Redesigning a nanobody against the transcriptional activator AmpR

The target is the HTH-type transcriptional activator AmpR from Gammaproteobacteria: MRDWLPLNALRAFESSARHLNFTRAARELNVTQAAVSQQVRMLEERLNIQLFKRLPRGWISPTKGWPYCRC

The binder starts as this nanobody, numbered sequentially rather than by an antibody scheme: QVQLQESGGGLVQAGGSLRLSCAASGSILHILLAGWYRQAPGKQRELVAHSFIFGFTDYADSVKGRFTISRDNAKNTVYLQMNSLKPEDTAVYYCNAVIRARGYPLSDYWGQGTQVTVSS

Co-folded model of the target and the binder:
């Protein structure tokens, strides 16, 4: 259902996938890093998958190939 | 600016099939979530199907096993294959998508709808 994949969570995911850093994604979206991390975790829980590996200092790497590569 | 245009609606007898298409146009970078909603006269718009990346799909219980959502990312087009149609499927079908377009934040977009009429 669309209501359990809300736009704010999709924006957090999409920005995080482009920046590979939750703090940088948060700056782009004008929210806190905690809010970005929480929205991504909510998506991962609802989809029952891990979308990112968490690395030190807010860095992340994707666990799956994302269809729009940032190479 | 992104526009969504549905096509493929029409009149079909019960038990028949239709395939709806939703073509997205504009400076589209990617479609993150796509879906189909429907609205019958005097009723609320309801979800029919969603397609998210990584192969995740979700369907309304009333259409499971009969409808299949798919998409062609090269054409920026989303499809709804509707089999074993029933009179209760009669509605205007709307395409919805969450899209990243060049120069714009990730946003919701809606098509104008296509009529599907299933006669008994």
């Amino acid at each position: 259902m669309r209501d359990w994949l809300p736009l704010n969570a999709l924006r957090a995911f999409e920005s995080s996938a482009r920046h590979l850093n939750f703090t940088r994604a948060a700056r782009e979206l004008n929210v806190t890093q905690a809010a970005v991390s929480q929205q991504v975790r909510m998506l991962e829980e609802r989809l029952n998958i891990q979308l990112f590996k968490r690395l030190p200092r807010g860095w992340i790497s994707p666990t799956k190939g994302w269809p729009y590569c940032r190479c | 600016q992104v526009q969504l245009q549905e096509s493929g609606g029409g009149l079909v007898q019960a038990g028949g099939s239709l395939r709806l298409s939703c073509a997205a146009s504009g400076s589209i970078l990617h479609i993150l979530l796509a879906g189909w909603y429907r609205q019958a006269p005097g009723k609320q718009r309801e979800l029919v199907a969603h397609s998210f990346i990584f192969g995740f799909t979700d369907y309304a219980d009333s259409v499971k096993g009969r409808f299949t959502i798919s998409r062609d990312n090269a054409k920026n087009t989303v499809y709804l294959q509707m089999n074993s149609l029933k009179p209760e499927d009669t509605a205007v079908y709307y395409c919805n998508a969450v899209i990243r377009a060049r120069g714009y934040p990730l946003s919701d977009y809606w098509g104008q709808g296509t009529q599907v009429t299933v006669s008994s």

Every structure and every change in binding described here is a computed prediction, not a measurement.

The first round tries L33I/R100S, which is predicted to make the nanobody a much poorer binder than the starting design. Originally, L33 in the binder's CDR1 rests against the target's L5 and L10, while R100 in CDR3 forms a salt bridge with the target's E14. The variant cannot be placed reliably on the target, so its contacts are unknown. Serine can supply neither arginine's reach nor its charge, but the reshaped side chain at 33 could also matter.

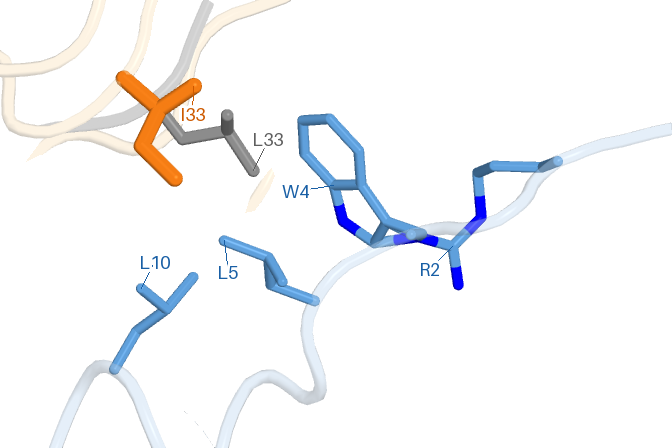
L33I beside the target's L5 and L10, with the old side chain in gray, the new one in orange and target residues in blue. Each close-up shows one of several predicted models, with close polar atoms joined by dashes; only those that persist from model to model count as bonds in the text.

Introducing L32F/L106P is expected to lower binding sharply. The binder's L32, in CDR1, and L106, in CDR3, both touch the target's helical L10, and neither replacement does. F32 stays against the target's F13 and Y68 and adds E14, while P106 keeps the backbone hydrogen bond to the target's R11. The binder's H30 also loses its hydrogen bond to E14. Poorer coverage of the hydrophobic L10 is a plausible cause.

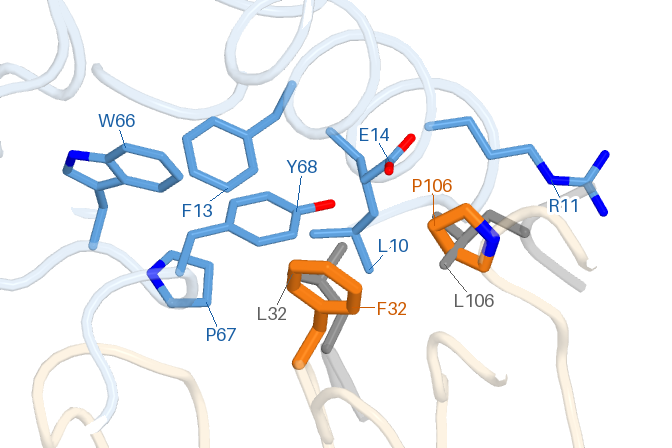
L32F/L106P with the target's L10, R11, F13, E14 and Y68.

Engineered into the starting design, R100F/L106V loosens predicted binding. F100 still lies against the target's E14 but cannot form a salt bridge, and the shorter V106 retains the target's R11 and E14 without reaching L10. The binder's H30 again loses its bond to E14, and its L32 leaves the target's F13. Removing R100's positive charge from beside the target's R18 apparently does not make up for these losses.

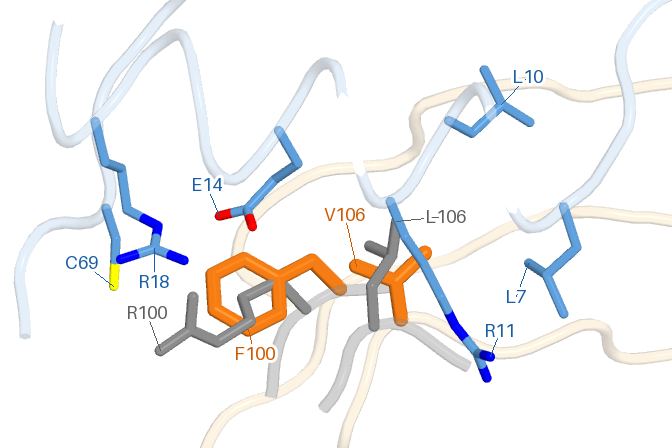
R100F/L106V near the target's L10, R11, E14 and R18.

After H30I/F56I, the binder likely binds as before. At position 30 in CDR1, isoleucine gives up the hydrogen bond to the target's E14 but stays against Y68. At 56 in CDR2, it keeps the target's I49 and lets go of L47. Both positions seem tolerant, and the H30 bond alone probably does not explain the previous two results. The starting design remains the best design so far.

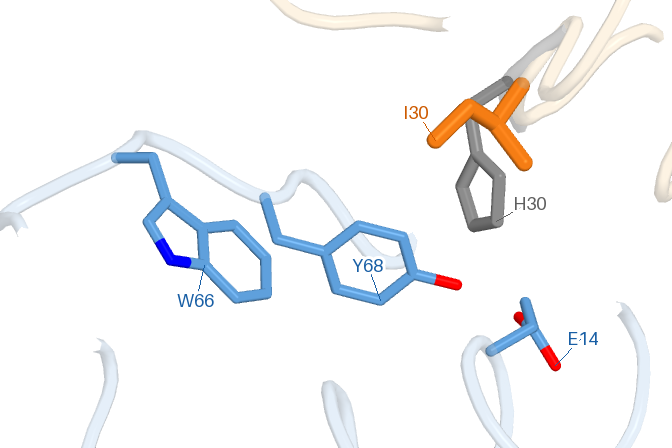
H30I beside the target's E14, W66 and Y68.

The predicted verdict on L106H/D108N is much worse binding. Histidine puts a polar ring where the binder's leucine meets the target's L10, and asparagine removes the charge with which D108, also in CDR3, pairs with the target's R2. No dependable arrangement of the complex emerges, so the contacts cannot tell us which change matters.

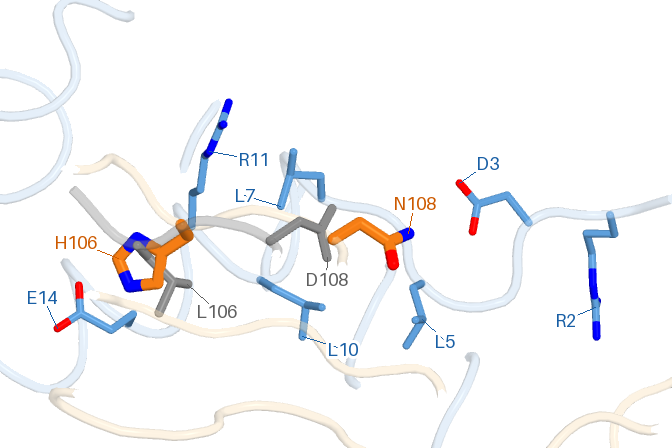
L106H/D108N with the target's R2, L10, R11 and E14.

For the F54M/V98E variant, binding probably deteriorates greatly. The binder's F54, in CDR2, normally sits among the target's F13, L51, K64 and W66, and V98, in CDR3, touches the target's L10. The variant's position on the target is uncertain. Trading a flat ring for a flexible chain may be costly, as may placing a charge against a leucine.

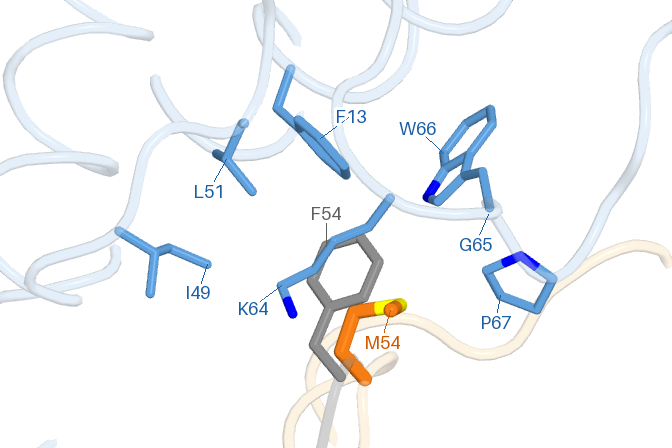
F54M, laid onto the earlier design's pose, among the target's F13, L51, K64 and W66.

Relative to the starting design, I53V/R100L is predicted to give a poorer binder. Shortening the CDR2 residue I53 removes its contact with the target's F13, and L100 only grazes the target's E14. The binder's L32 also slips off the target's L10, and H30 loses its bond to E14. A hydrophobic residue at 100 again looks like a poor partner for an acid, though I53V may share the cost.

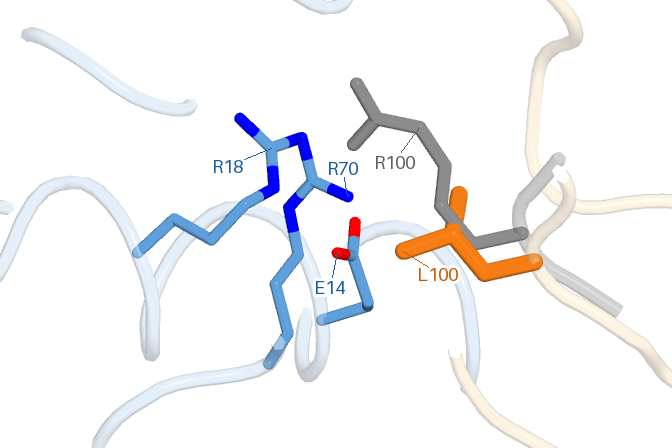
R100L near the target's E14 and R18.

Introducing D58V/D108T is expected to raise binding. In CDR2, the binder's D58 only brushes the target's W4, whereas valine settles against that ring. T108 gives up the salt bridge with the target's R2 and lies just within reach of L7. Meanwhile the target's W66 gains contact with the binder's H30 and loses it with F54. The new hydrophobic contact is a tempting explanation, but either substitution could be responsible. Both are carried forward.

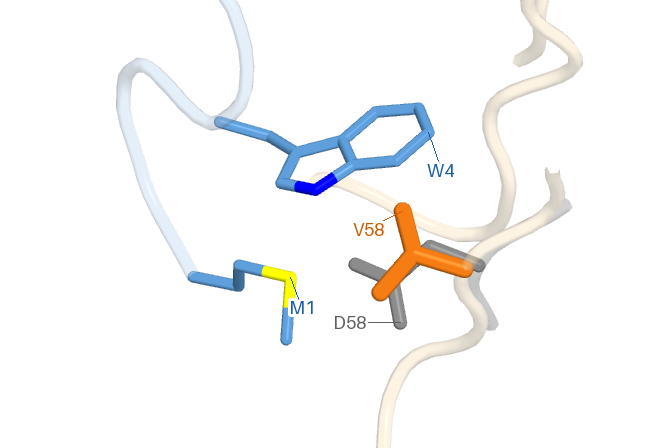
D58V beside the target's M1 and W4.

Engineered into this new best design, F56Q/S107H tightens predicted binding. Q56 keeps phenylalanine's contacts with the target's W4 and L47 and drops I49, and in CDR3, H107 only skims the target's R11. The binder's L106 trades the target's E14 for L7, and R100 lies more closely against E14, while the binder's I53 leaves the target's F13. These mixed changes do not clearly explain the gain. Both substitutions join the best design so far.

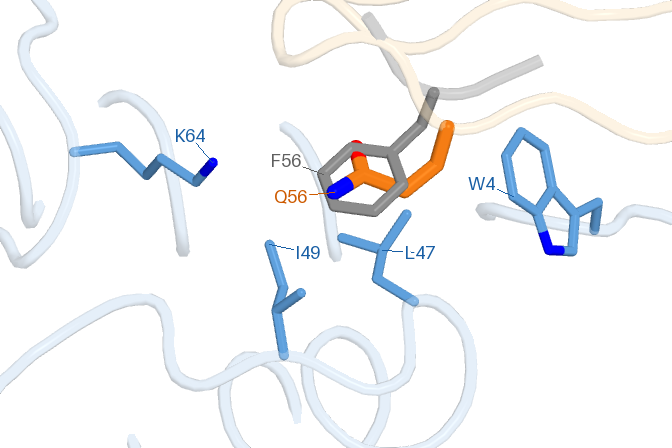
F56Q with the target's W4, L47 and I49.

After H50L/V98L, the binder likely binds far more loosely. The binder's H50, in CDR2, rests on the target's W4, but L50 meets the target's L47 instead. L98 still touches the target's L10, yet the whole binder shifts, pulling its L32 off L10 and its L33 off W4 and L5. Losing the histidine or enlarging residue 98 may upset the fit around these hydrophobic residues.

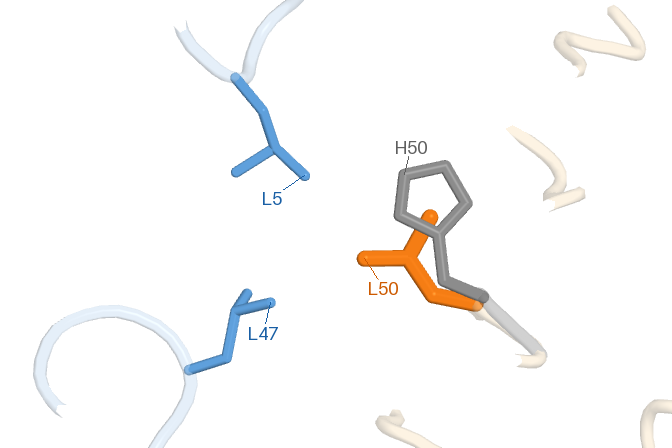
H50L near the target's L5 and L47, with the old binder laid onto the new pose.

For F52V/L106G, the computed verdict is greatly worsened binding. The binder's F52, in CDR2, spans the target's W4, L5, L10, F13 and L47, and L106 covers L7, L10 and R11. The variant finds no convincing placement. Both substitutions remove much nonpolar surface, probably leaving gaps on either side of the target's L10.

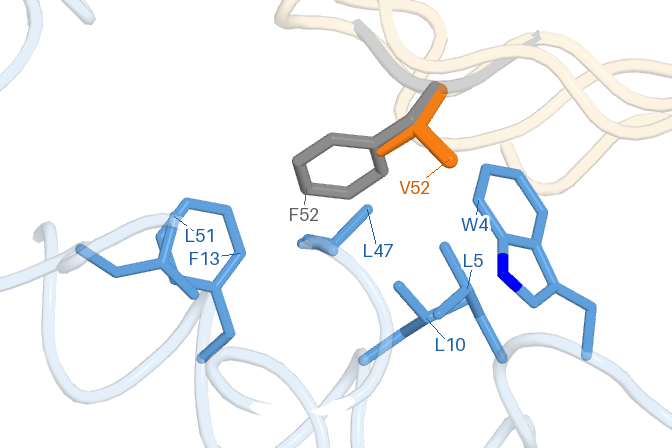
F52V, laid onto the earlier design's pose, among the target's W4, L5, L10, F13 and L47.

With H30P/F52Y, binding probably deteriorates severely. P30 loses histidine's contact with the target's W66 and scarcely reaches P67 and Y68. Y52 keeps the target's L10 and L47 but loses W4, L5 and F13, and the binder's L33 and Q56 also leave W4. Tyrosine's hydroxyl may be hard to accommodate in such nonpolar surroundings, and proline may separately constrain CDR1.

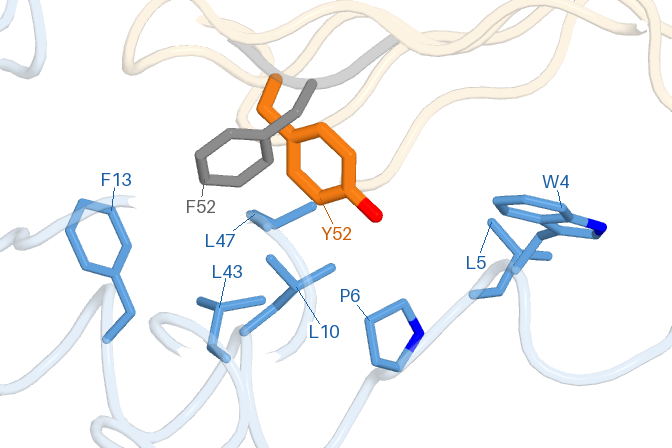
F52Y with the target's W4, L5, L10, F13 and L47.

Relative to the best design so far, T57I/R100T makes a much poorer binder in the prediction. The binder's T57, in CDR2, has only a glancing contact with the target's W4, while R100 supplies the salt bridge to the target's E14. No trustworthy complex is obtained. Threonine is short and uncharged, so loss of that pairing is the likelier cause, although T57I is not tested alone.

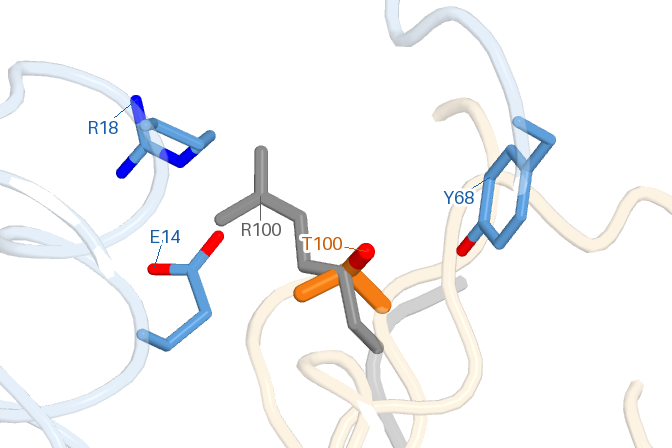
R100T near the target's E14 and R18.

Introducing Q56Y/T108D is expected to lower binding substantially. Y56 touches the target's W4 and L47 just as glutamine does. D108 restores the salt bridge with the target's R2, and the binder's N96 regains a hydrogen bond to it, but the binder's L33 and F52 both lose W4. Recovering a salt bridge therefore need not improve a design, perhaps because engaging R2 competes with a close fit around neighboring W4.

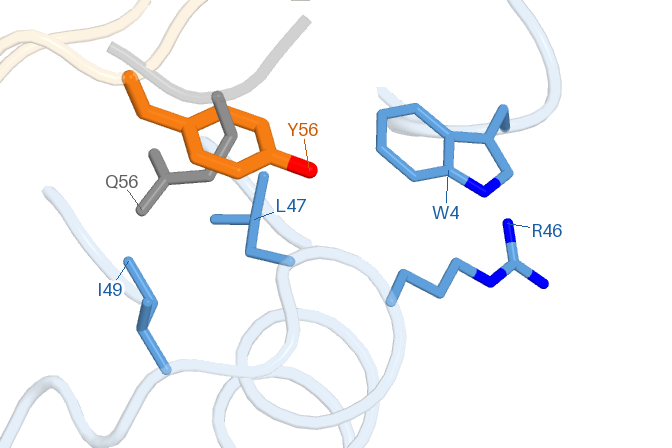
Q56Y beside the target's W4, L47 and I49.

Engineered into the best design so far, V98F/L106W loosens predicted binding drastically. Both original CDR3 side chains lie against the target's L10, and both replacements are large aromatics. The modelled complex is too uncertain to read, but crowding against this helix is a reasonable guess.

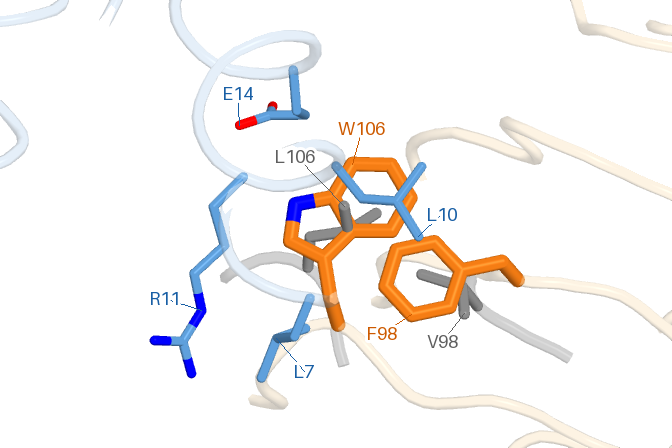
V98F/L106W with the target's L7, L10, R11 and E14.

After I53M/T108F, the binder likely binds much more loosely. The binder's I53 contacts the target's W66 at this stage, and T108 sits at the fringe of the target's L7. The variant has no well-defined position on the target, and these modest original contacts do not explain so large a drop.

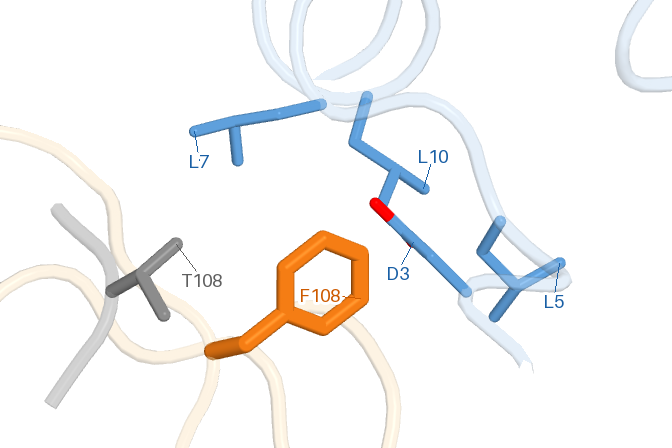
T108F near the target's L5, L7 and L10.

The predicted verdict on H30V/V58D is steady binding. V30 keeps the target's Y68 and exchanges W66 for P67. The restored D58 loses valine's contact with the target's M1 but still lies against W4. Unless the two effects cancel, valine at 58 is dispensable, which hints that D108T contributed more to the earlier gain. Neither substitution is kept.

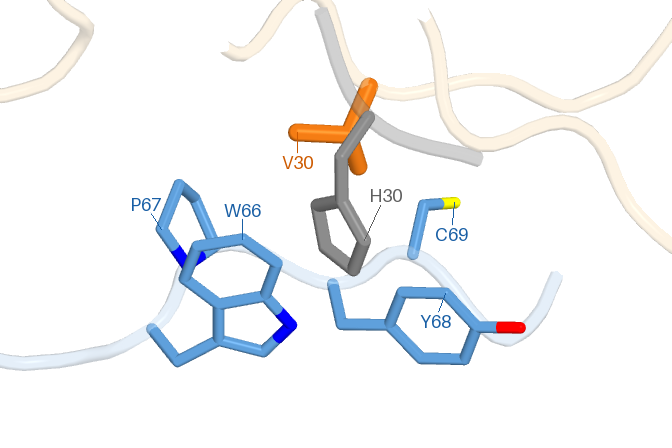
H30V beside the target's W66, P67 and Y68.

For the F52L/V98Y variant, binding probably deteriorates sharply. Of phenylalanine's broad set of target contacts, L52 retains only W4. Y98 reaches the target's L7 as well as L10, but the binder shifts and its L33 leaves the target's W4 and L5. As with V98L, a larger residue at 98 accompanies a displaced binder, though the smaller residue at 52 could equally be the cause.

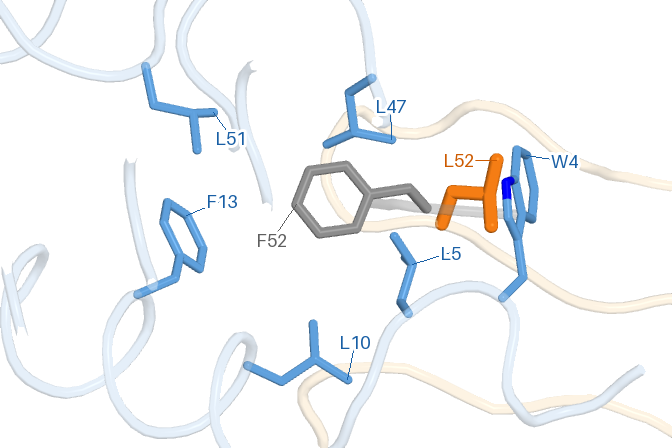
F52L among the target's W4, L5, L10, F13 and L47.

Relative to the best design so far, L29T/L32V is predicted to make a better binder. In CDR1, L29 has no lasting target contact, and T29 just brushes the target's Y68. V32 gives up the target's W66 but keeps L10, F13 and E14. The backbone of the binder's I31 gains a hydrogen bond to Y68, H30 returns to E14, and F52 reaches the target's L51. Smaller side chains may let the loop sit closer, and both are kept.

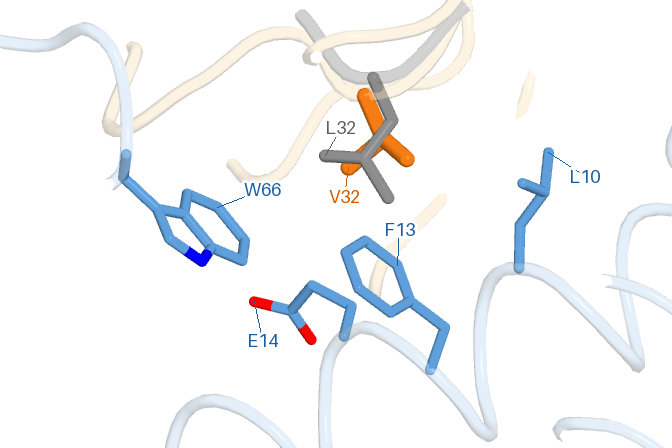
L32V with the target's L10, F13, E14 and W66.

The best design overall carries L29T/L32V/F56Q/D58V/S107H/D108T and is predicted to bind far better than the start, with a confidently modelled interface: QVQLQESGGGLVQAGGSLRLSCAASGSITHIVLAGWYRQAPGKQRELVAHSFIFGQTVYADSVKGRFTISRDNAKNTVYLQMNSLKPEDTAVYYCNAVIRARGYPLHTYWGQGTQVTVSS

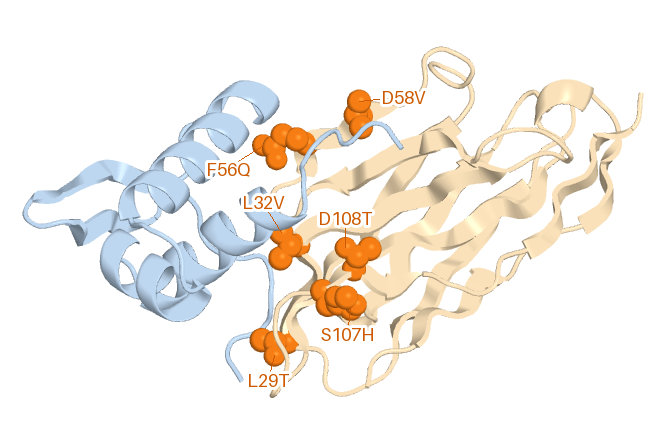
The final complex, with the target in pale blue, the binder in pale orange and side chains that differ from the start as orange spheres.

The predictions favor a binder that closely covers the target's hydrophobic W4, L5, L10 and F13. The binder's F52 is central, supported by L33 and H50, with I53 and F54 extending toward the target's W66 and P67. Around the target's L10, they favor compact valines at binder positions 32 and 98 and a leucine at 106, whose backbone bonds to the target's R11. The target's E14 appears to want the long, positive R100, despite its own R18 nearby. In the final model, the target's Y68 also forms hydrogen bonds with the binder's I31 backbone and framework residues R71 and N73.

Binder positions 30, 56 and 58 look more forgiving, and the best designs have threonine at 108, forgoing the salt bridge to the target's R2. The predictions argue against replacing F52, R100 or L106, and against bulk or charge at 98. Since every round changes two residues, these preferences are inferences from recurring patterns.